Fitting a helical minibinder to lactoylglutathione lyase

The starting design is a 65-residue minibinder with three helices, lying across a loop-rich surface of lactoylglutathione lyase from Osteoglossocephalai.

The target sequence: MADRGLTDEAAAAACSEGHALTKDYMMQQTMLRVKDPAQSLSFYTRVLGMTLLQKLDFPSMRFTLYFLGYEDKSDIPADIKERTAWTFSRRGTLELTHNWGSELDETLSYHNGNLPPQGFGHIGIAVPDFSAACKVLEEEGATFVVDRGPGVEGGPVFIQDPDGYWIEIFNPSNMAASLLTP

The starting binder: GLEEKLEELFNYYVEALEKQGHTPEEIKILMQPLYFPILIYYANKAGYTAEEIEELVEYFAAKLN

The predicted pose of the binder on its target:
Amino acid sequence: MADRGLTDEAAAAACSEGHALTKDYMMQQTMLRVKDPAQSLSFYTRVLGMTLLQKLDFPSMRFTLYFLGYEDKSDIPADIKERTAWTFSRRGTLELTHNWGSELDETLSYHNGNLPPQGFGHIGIAVPDFSAACKVLEEEGATFVVDRGPGVEGGPVFIQDPDGYWIEIFNPSNMAASLLTP
Amino acid sequence: GLEEKLEELFNYYVEALEKQGHTPEEIKILMQPLYFPILIYYANKAGYTAEEIEELVEYFAAKLN
């Protein structure tokens, strides 16, 4: 055990067939707490090209939710009930949670999980052209965890959002070469 | 050649993380996602065998302690 992870056989054996009801489930959202939603919204819409799908205020609980995704603004329903059903039917959305006042608390910083105590690591954004994406990220002033090394062409690379959460930028067609040995 | 390039990139990433104030223990953790996929990518593109890539990975991992 200490010298290796699960064998391929043990990993397969650990997987079970889900109940038939689950065949139509989907991974709908990932939630991140954000200190300053204006900065986060600017970053995810301007730098990563997401669209704000819905903003939901909960004044009695003093928080706001923002749902972002890669959707056409013209597809967003105008009616609040229809928009809510539509938003929660989108795959791969990002939910930003703003607890009111966090932006004014100079001592508050959310942990990104990439150093001890480790936990959450990052989200991934697949891009069709890695070099073009990096050029745009650099032009838009994105913070890289480490600036791309000289001559790095194939990715992946990691950027940080305004709260320091890691975002992996990668071209899916390159990942076999980046992760597998022949 | 490639191995010299990989050494240069390794040092670049380590030095950047040191300038950010990270300890050697933290650098060891952070280099896993930041550097090793790049190493594997270039070794694959250069036609290295699985054994040769494994040796490169072990060499650079050892440099991190």
């Amino acid at each position: 055990m200490a010298d290796r992870g699960l064998t391929d056989e043990a990993a397969a054996a650990a997987c079970s067939e889900g109940h038939a009801l689950t065949k139509d489930y989907m991974m709908q959202q990932t939630m991140l707490r954000v200190k300053d939603p204006a900065q986060s919204l600017s970053f995810y819409t301007r730098v990563l090209g997401m669209t704000l799908l819905q903003k939901l205020d909960f004044p009695s609980m003093r928080f706001t939710l923002y749902f972002l995704g890669y959707e056409d603004k013209s597809d967003i329903p105008a009616d609040i009930k229809e928009r809510t059903a539509w938003t929660f039917s989108r795959r791969g959305t990002l939910e930003l949670t703003h607890n009111w006042g966090s932006e004014l608390d100079e001592t508050l910083s959310y942990h990104n999980g990439n150093l001890p105590p480790q936990g959450f690591g990052h989200i991934g954004i697949a891009v069709p052209d890695f070099s073009a994406a990096c050029k745009v990220l650099e032009e838009e002033g994105a913070t890289f965890v480490v600036d791309r090394g000289p001559g790095v062409e194939g990715g992946p690379v990691f950027i940080q959002d305004p709260d320091g959460y890691w975002i992996e930028i990668f071209n899916p067609s390159n990942m076999a070469a980046s992760l597998l040995t022949p | 050649g490639l191995e010299e390039k990989l050494e240069e990139l390794f040092n670049y990433y380590v030095e950047a993380l040191e300038k950010q104030g990270h300890t050697p223990e933290e650098i060891k953790i952070l280099m896993q996602p930041l550097y090793f996929p790049i190493l594997i990518y270039y070794a694959n593109k250069a036609g290295y065998t699985a054994e040769e890539i494994e040796e490169l990975v072990e060499y650079f991992a050892a440099k991190l302690n």

The binder's first helix follows a target loop from V145 to V152. Its second helix spans the site, from the target's L115 and P116, past the strand residues F158 and W166, to a short helix around A177 and S178. The third helix meets the target's tail at T181 and P182.

All structures and binding effects here come from computation and would need testing in the lab. Each round makes substitutions in the parent, meaning the best design so far.

Round 1 changes E to G at position 8, E to D at position 26, L to I at position 30 and N to D at position 44. The predicted effect is negative. In the parent's second helix, N44 hydrogen bonds to the backbone of target A177 and L180, while E26 and L30 rest against target L115. Aspartate lacks asparagine's hydrogen bond donor, and glycine may loosen the first helix. Either could matter, but the variant has no reliable placement on the target to check this against.

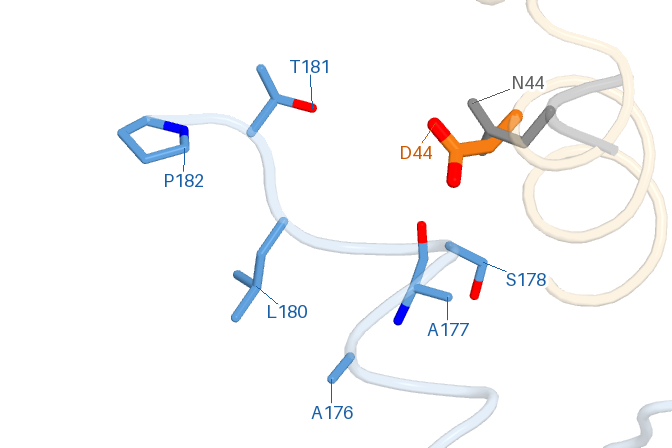
N to D at position 44 near target A177 and L180, with the old side chain gray, the new one orange and target residues blue. The close-ups each come from a single predicted structure, whose polar contacts are dashed; a bond that most other predictions lack is treated as absent in the text.

Round 2 tries P to D at position 37 and Y to R at position 42, and the design ranks lower. In the parent, P37 sits against target P156 and S178, and Y42 touches target V152 while hydrogen bonding to the backbone on either side of it. How the variant sits is uncertain. One possible cost is putting a charged aspartate, which prefers water, where a nonpolar ring was tucked in.

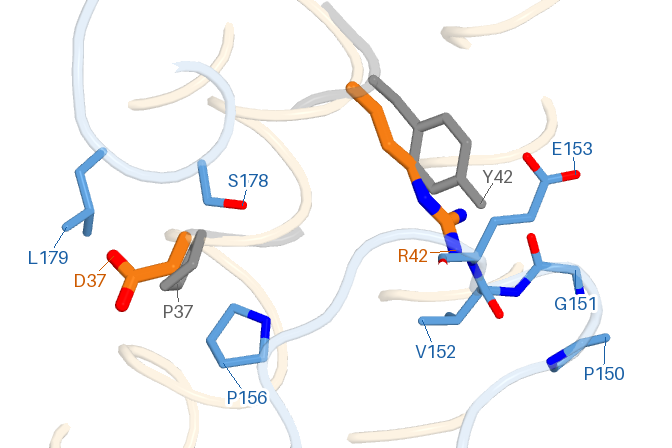
P to D at position 37 and Y to R at position 42, overlaid on the parent's pose near target V152, P156 and S178.

In round 3, L to I at position 9 and I to L at position 38 have a negative predicted effect. Both original residues touch target V152, from the first and second helices respectively. The swaps keep size and hydrophobicity while moving the side chain's branch point, yet no dependable binding arrangement emerges. Shape may therefore matter here, though the pair does not reveal at which position.

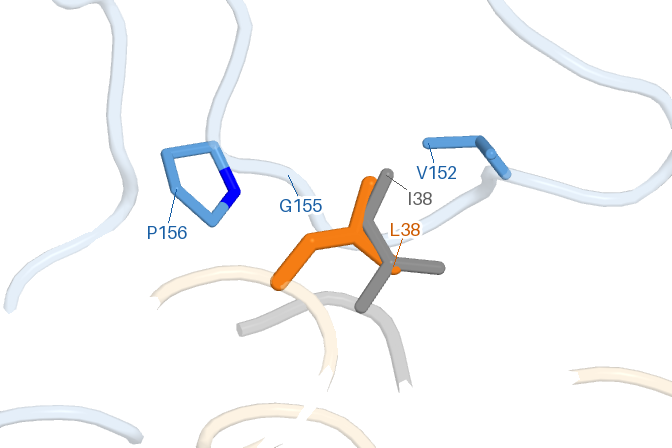
I to L at position 38 beside target V152, G155 and P156.

Round 4 makes Y to F at position 12 and L to M at position 34, and it ranks below the parent. Binder Y12 hydrogen bonds to the backbone of target D147, and binder L34 nestles against target V145, F158 and W166. Phenylalanine drops the tyrosine hydroxyl, and methionine is more flexible than leucine. Both are plausible costs, but the variant cannot be placed with confidence.

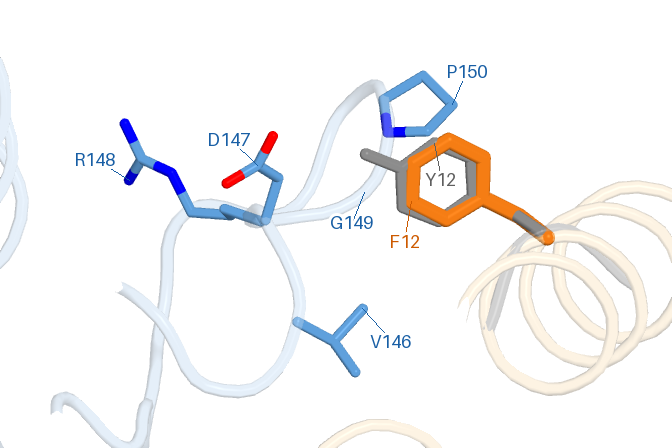
Y to F at position 12 beside target D147, G149 and P150.

Round 5 introduces I to E at position 38 and Y to K at position 42. The predicted effect is strongly positive, and this becomes the parent. Where I38 simply touched target V152, E38 keeps that contact and adds hydrogen bonds to the backbone of target E153, G154 and G155. Binder K42 retains the bond to target G151 but gives up the tyrosine's other contacts. Elsewhere, binder E8 gains target P150 and binder Y41 gains target E153, while binder L34 and P37 lose target W166 and S178 respectively.

A glycine-rich loop leaves backbone NH groups accessible, and a carboxylate is well suited to accepting their hydrogen bonds. That is an appealing explanation, although the substitutions arrive together and neither can take sole credit.

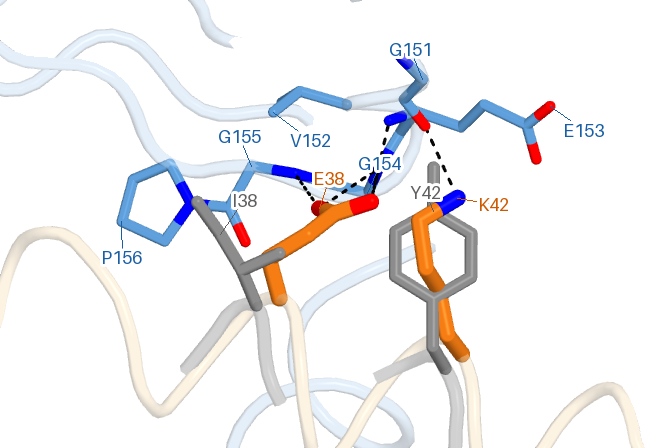
I to E at position 38 and Y to K at position 42 along the target loop from G151 to P156.

With I to R at position 40, round 6 ranks higher, and the arginine is carried forward. The isoleucine, on the second helix, touched target S178. Arginine keeps that contact and extends to target L179, while binder E38 stops packing against target E153. No salt bridge appears, so the benefit may come from arginine's reach, with its long side chain serving as a packing surface.

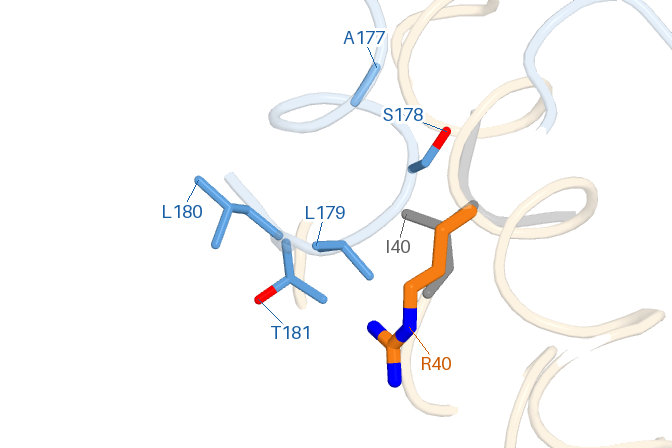
I to R at position 40 near target S178 and L179.

Round 7 changes L to M at both position 9 and position 30, with a negative predicted effect. Binder M30 keeps the leucine's contacts with target L115 and W166, and binder I29 picks up target Q118. At position 9, however, leucine's packing against target G149 and V152 gives way to a faint brush with P150 and V152. That looser fit is the more visible suspect.

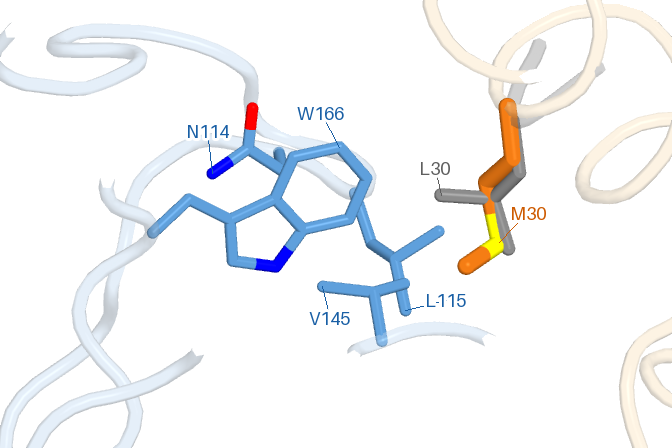
L to M at position 30 near target L115 and W166.

Round 8 combines E to Y at position 26, L to Y at position 34, E to W at position 38 and R to Q at position 40. It ranks far lower, and its position on the target is unresolved. Tryptophan cannot accept the backbone hydrogen bonds that E38 makes with the target loop, and tyrosine may crowd the spot L34 fills against target V145 and F158. The binder residues touching target L115 and L179 also change, so the blame cannot be assigned.

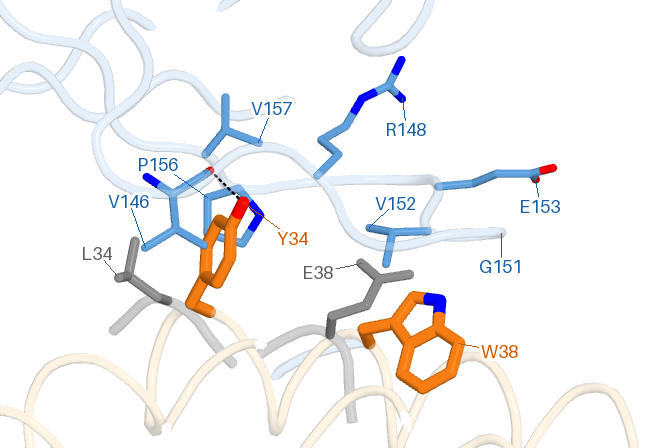
E to W at position 38 and L to Y at position 34 near target V146, V152, E153 and P156.

Round 9 tests Y to M at position 13 alone, and the predicted effect is negative. The tyrosine, on the first helix, lies against target V146 and G149 and hydrogen bonds to the G149 backbone. Methionine keeps only the V146 contact. Binder Y12 also loses its bond to target D147, and binder L9 shifts from target G149 to P150. Farther off, binder L34 regains target W166, but binder E38 sits near the like charge of target E153. The tyrosine seems to help seat its neighbors along the loop.

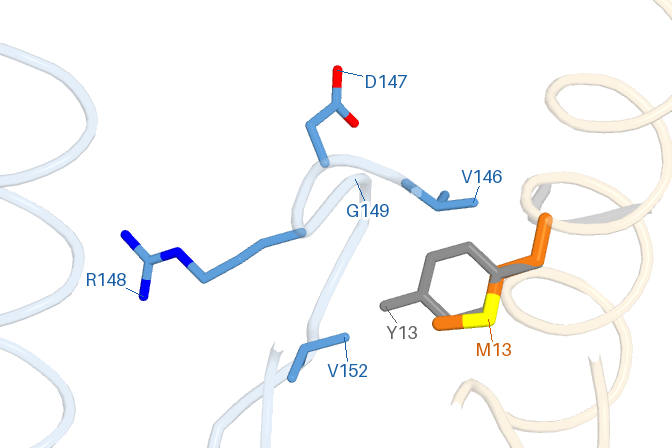
Y to M at position 13 near target V146 and G149.

In round 10, the substitutions are Y to T at position 12, Y to N at position 13, H to L at position 22 and P to T at position 37. The predicted effect is strongly negative. In the parent, the tyrosines cover the target loop from V146 to P150, H22 grazes target L115, and P37 meets target P156. Shrinking both rings probably removes much of the first helix's contact surface, though no trustworthy pose is available to confirm it.

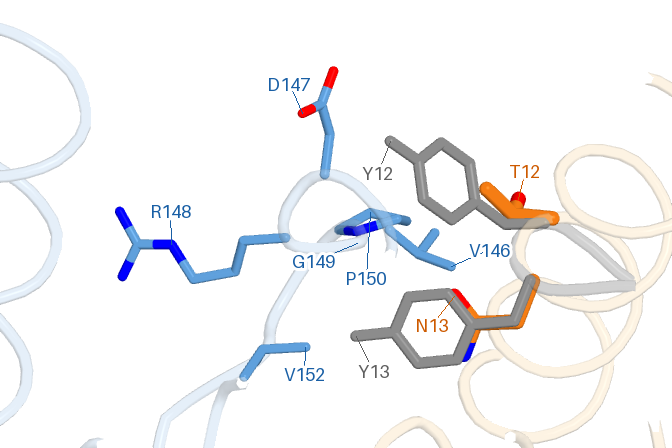
Y to T at position 12 and Y to N at position 13, overlaid on the parent's pose beside target V146 through P150.

Round 11, N to D at position 11, leaves the ranking essentially unchanged, and the parent stays. Neither side chain makes a lasting contact with the target, which probably explains why this first-helix position tolerates a new charge.

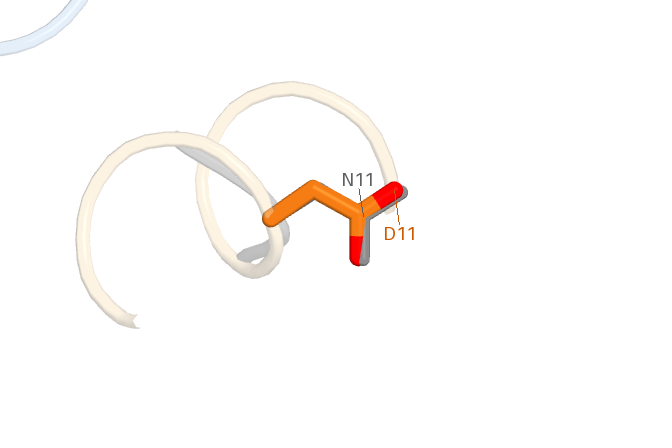
N to D at position 11, with no target residue close enough to draw.

Round 12 brings together Y to M at position 13, H to K at position 22, V to I at position 57 and A to E at position 61. The design ranks higher and becomes the parent with all four. In the loop after the first helix, K22 settles against target L115, which histidine only grazed, plausibly using the nonpolar stem of its side chain. Binder I57 and E61, on the third helix, make no steady target contact, so any contribution may come through the binder's own fold.

M13 again keeps only target V146, and binder Y12 again loses its bond to target D147. Binder E38 now packs against target E153 despite their like charges. Because M13 alone ranked lower, the other substitutions appear to offset its cost or change its setting.

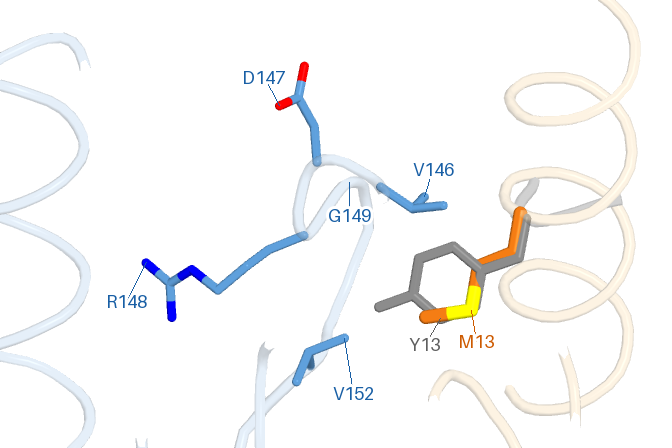
Y to M at position 13 beside target V146, D147 and G149.

R to Q at position 40 ranks lower in round 13. Glutamine still touches target S178 but no longer reaches L179, and binder I53 loses target T181. New contacts from binder Y12 to target D147 and from binder L34 to target V146 evidently do not compensate. This agrees with round 6: arginine outranks both shorter side chains tried here and is the only one to reach L179, although its charge may also help.

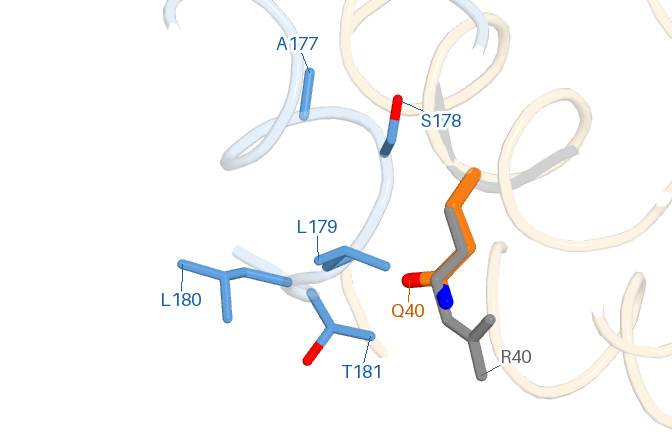
R to Q at position 40 near target S178, L179 and T181.

Round 14 changes I to A at position 29, and the predicted effect is large and negative. The isoleucine, early in the second helix, presses against target L115 and P116, whereas alanine holds neither. Binder K22 and L30 lose target L115 as well, while the gains lie elsewhere, at target V146 and D147. This lone substitution suggests that I29 supports a whole hydrophobic cluster at this end of the interface.

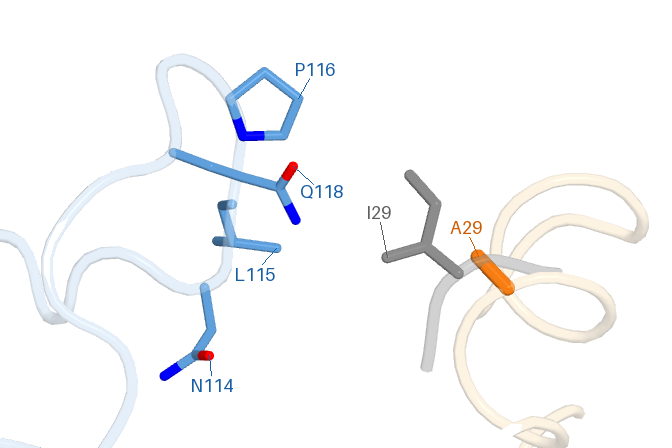
I to A at position 29 near target L115 and P116.

Round 15 pairs E to Q at position 8 with L to I at position 34 and ranks lower. Binder I34 keeps target V145 and F158 and adds V146. Binder Q8, however, loses the glutamate's contact with target P150. Binder Y12 also leaves P150, bonding instead to target D147, and binder K22 loses target L115. These losses may outweigh the gains, but the two substitutions cannot be separated.

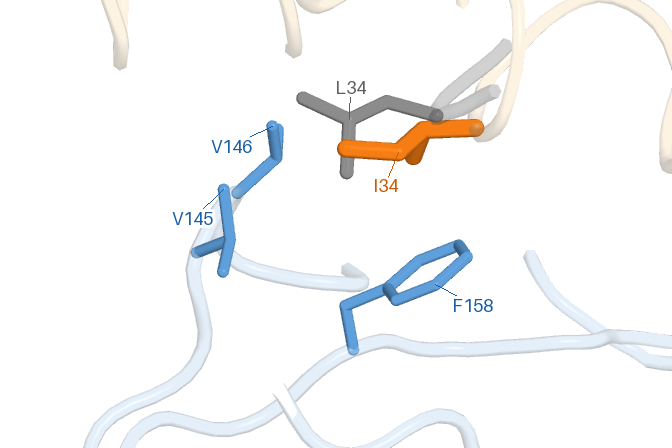
L to I at position 34 near target V145, V146 and F158.

The best design overall comes from round 12. It ranks far higher than the start, has a confidently predicted interface, and carries M13, K22, E38, R40, K42, I57 and E61.

Its sequence: GLEEKLEELFNYMVEALEKQGKTPEEIKILMQPLYFPELRYKANKAGYTAEEIEELIEYFEAKLN

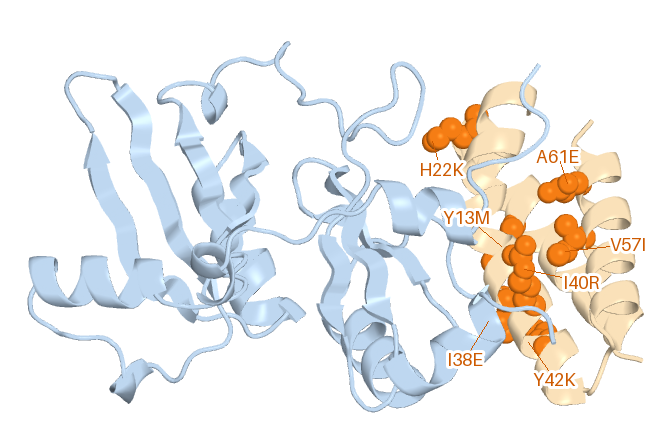
The final complex, with the target pale blue, the binder pale orange and side chains that differ from the start as orange spheres.

The predictions favor a binder that combines hydrophobic packing with hydrogen bonds to the target's exposed backbone. The second helix carries most of the interface. It needs a substantial nonpolar side chain at position 29 against target L115 and P116, with binder L30, P33 and L34 covering the patch around target F158 and W166. For the target loop from G151 to G155, the favored pair is glutamate at position 38 and lysine at position 42, the latter also forming a salt bridge with target E153 in the final model. At position 40, arginine is preferred and reaches target L179.

Around this core, the best model keeps binder Y41 and N44 bonded to the backbone at target A177, binder L9 and Y12 against target P150, and binder A50 and I53 on the target's tail. Methionine at position 13 is favored only as part of a combination. The predictions argue most directly against shortening positions 29 or 40. With less certainty, because the substitutions came in groups, they also discourage bulky aromatics at positions 34 and 38, small polar residues at 12 and 13, and replacing the binder's L9 or P37.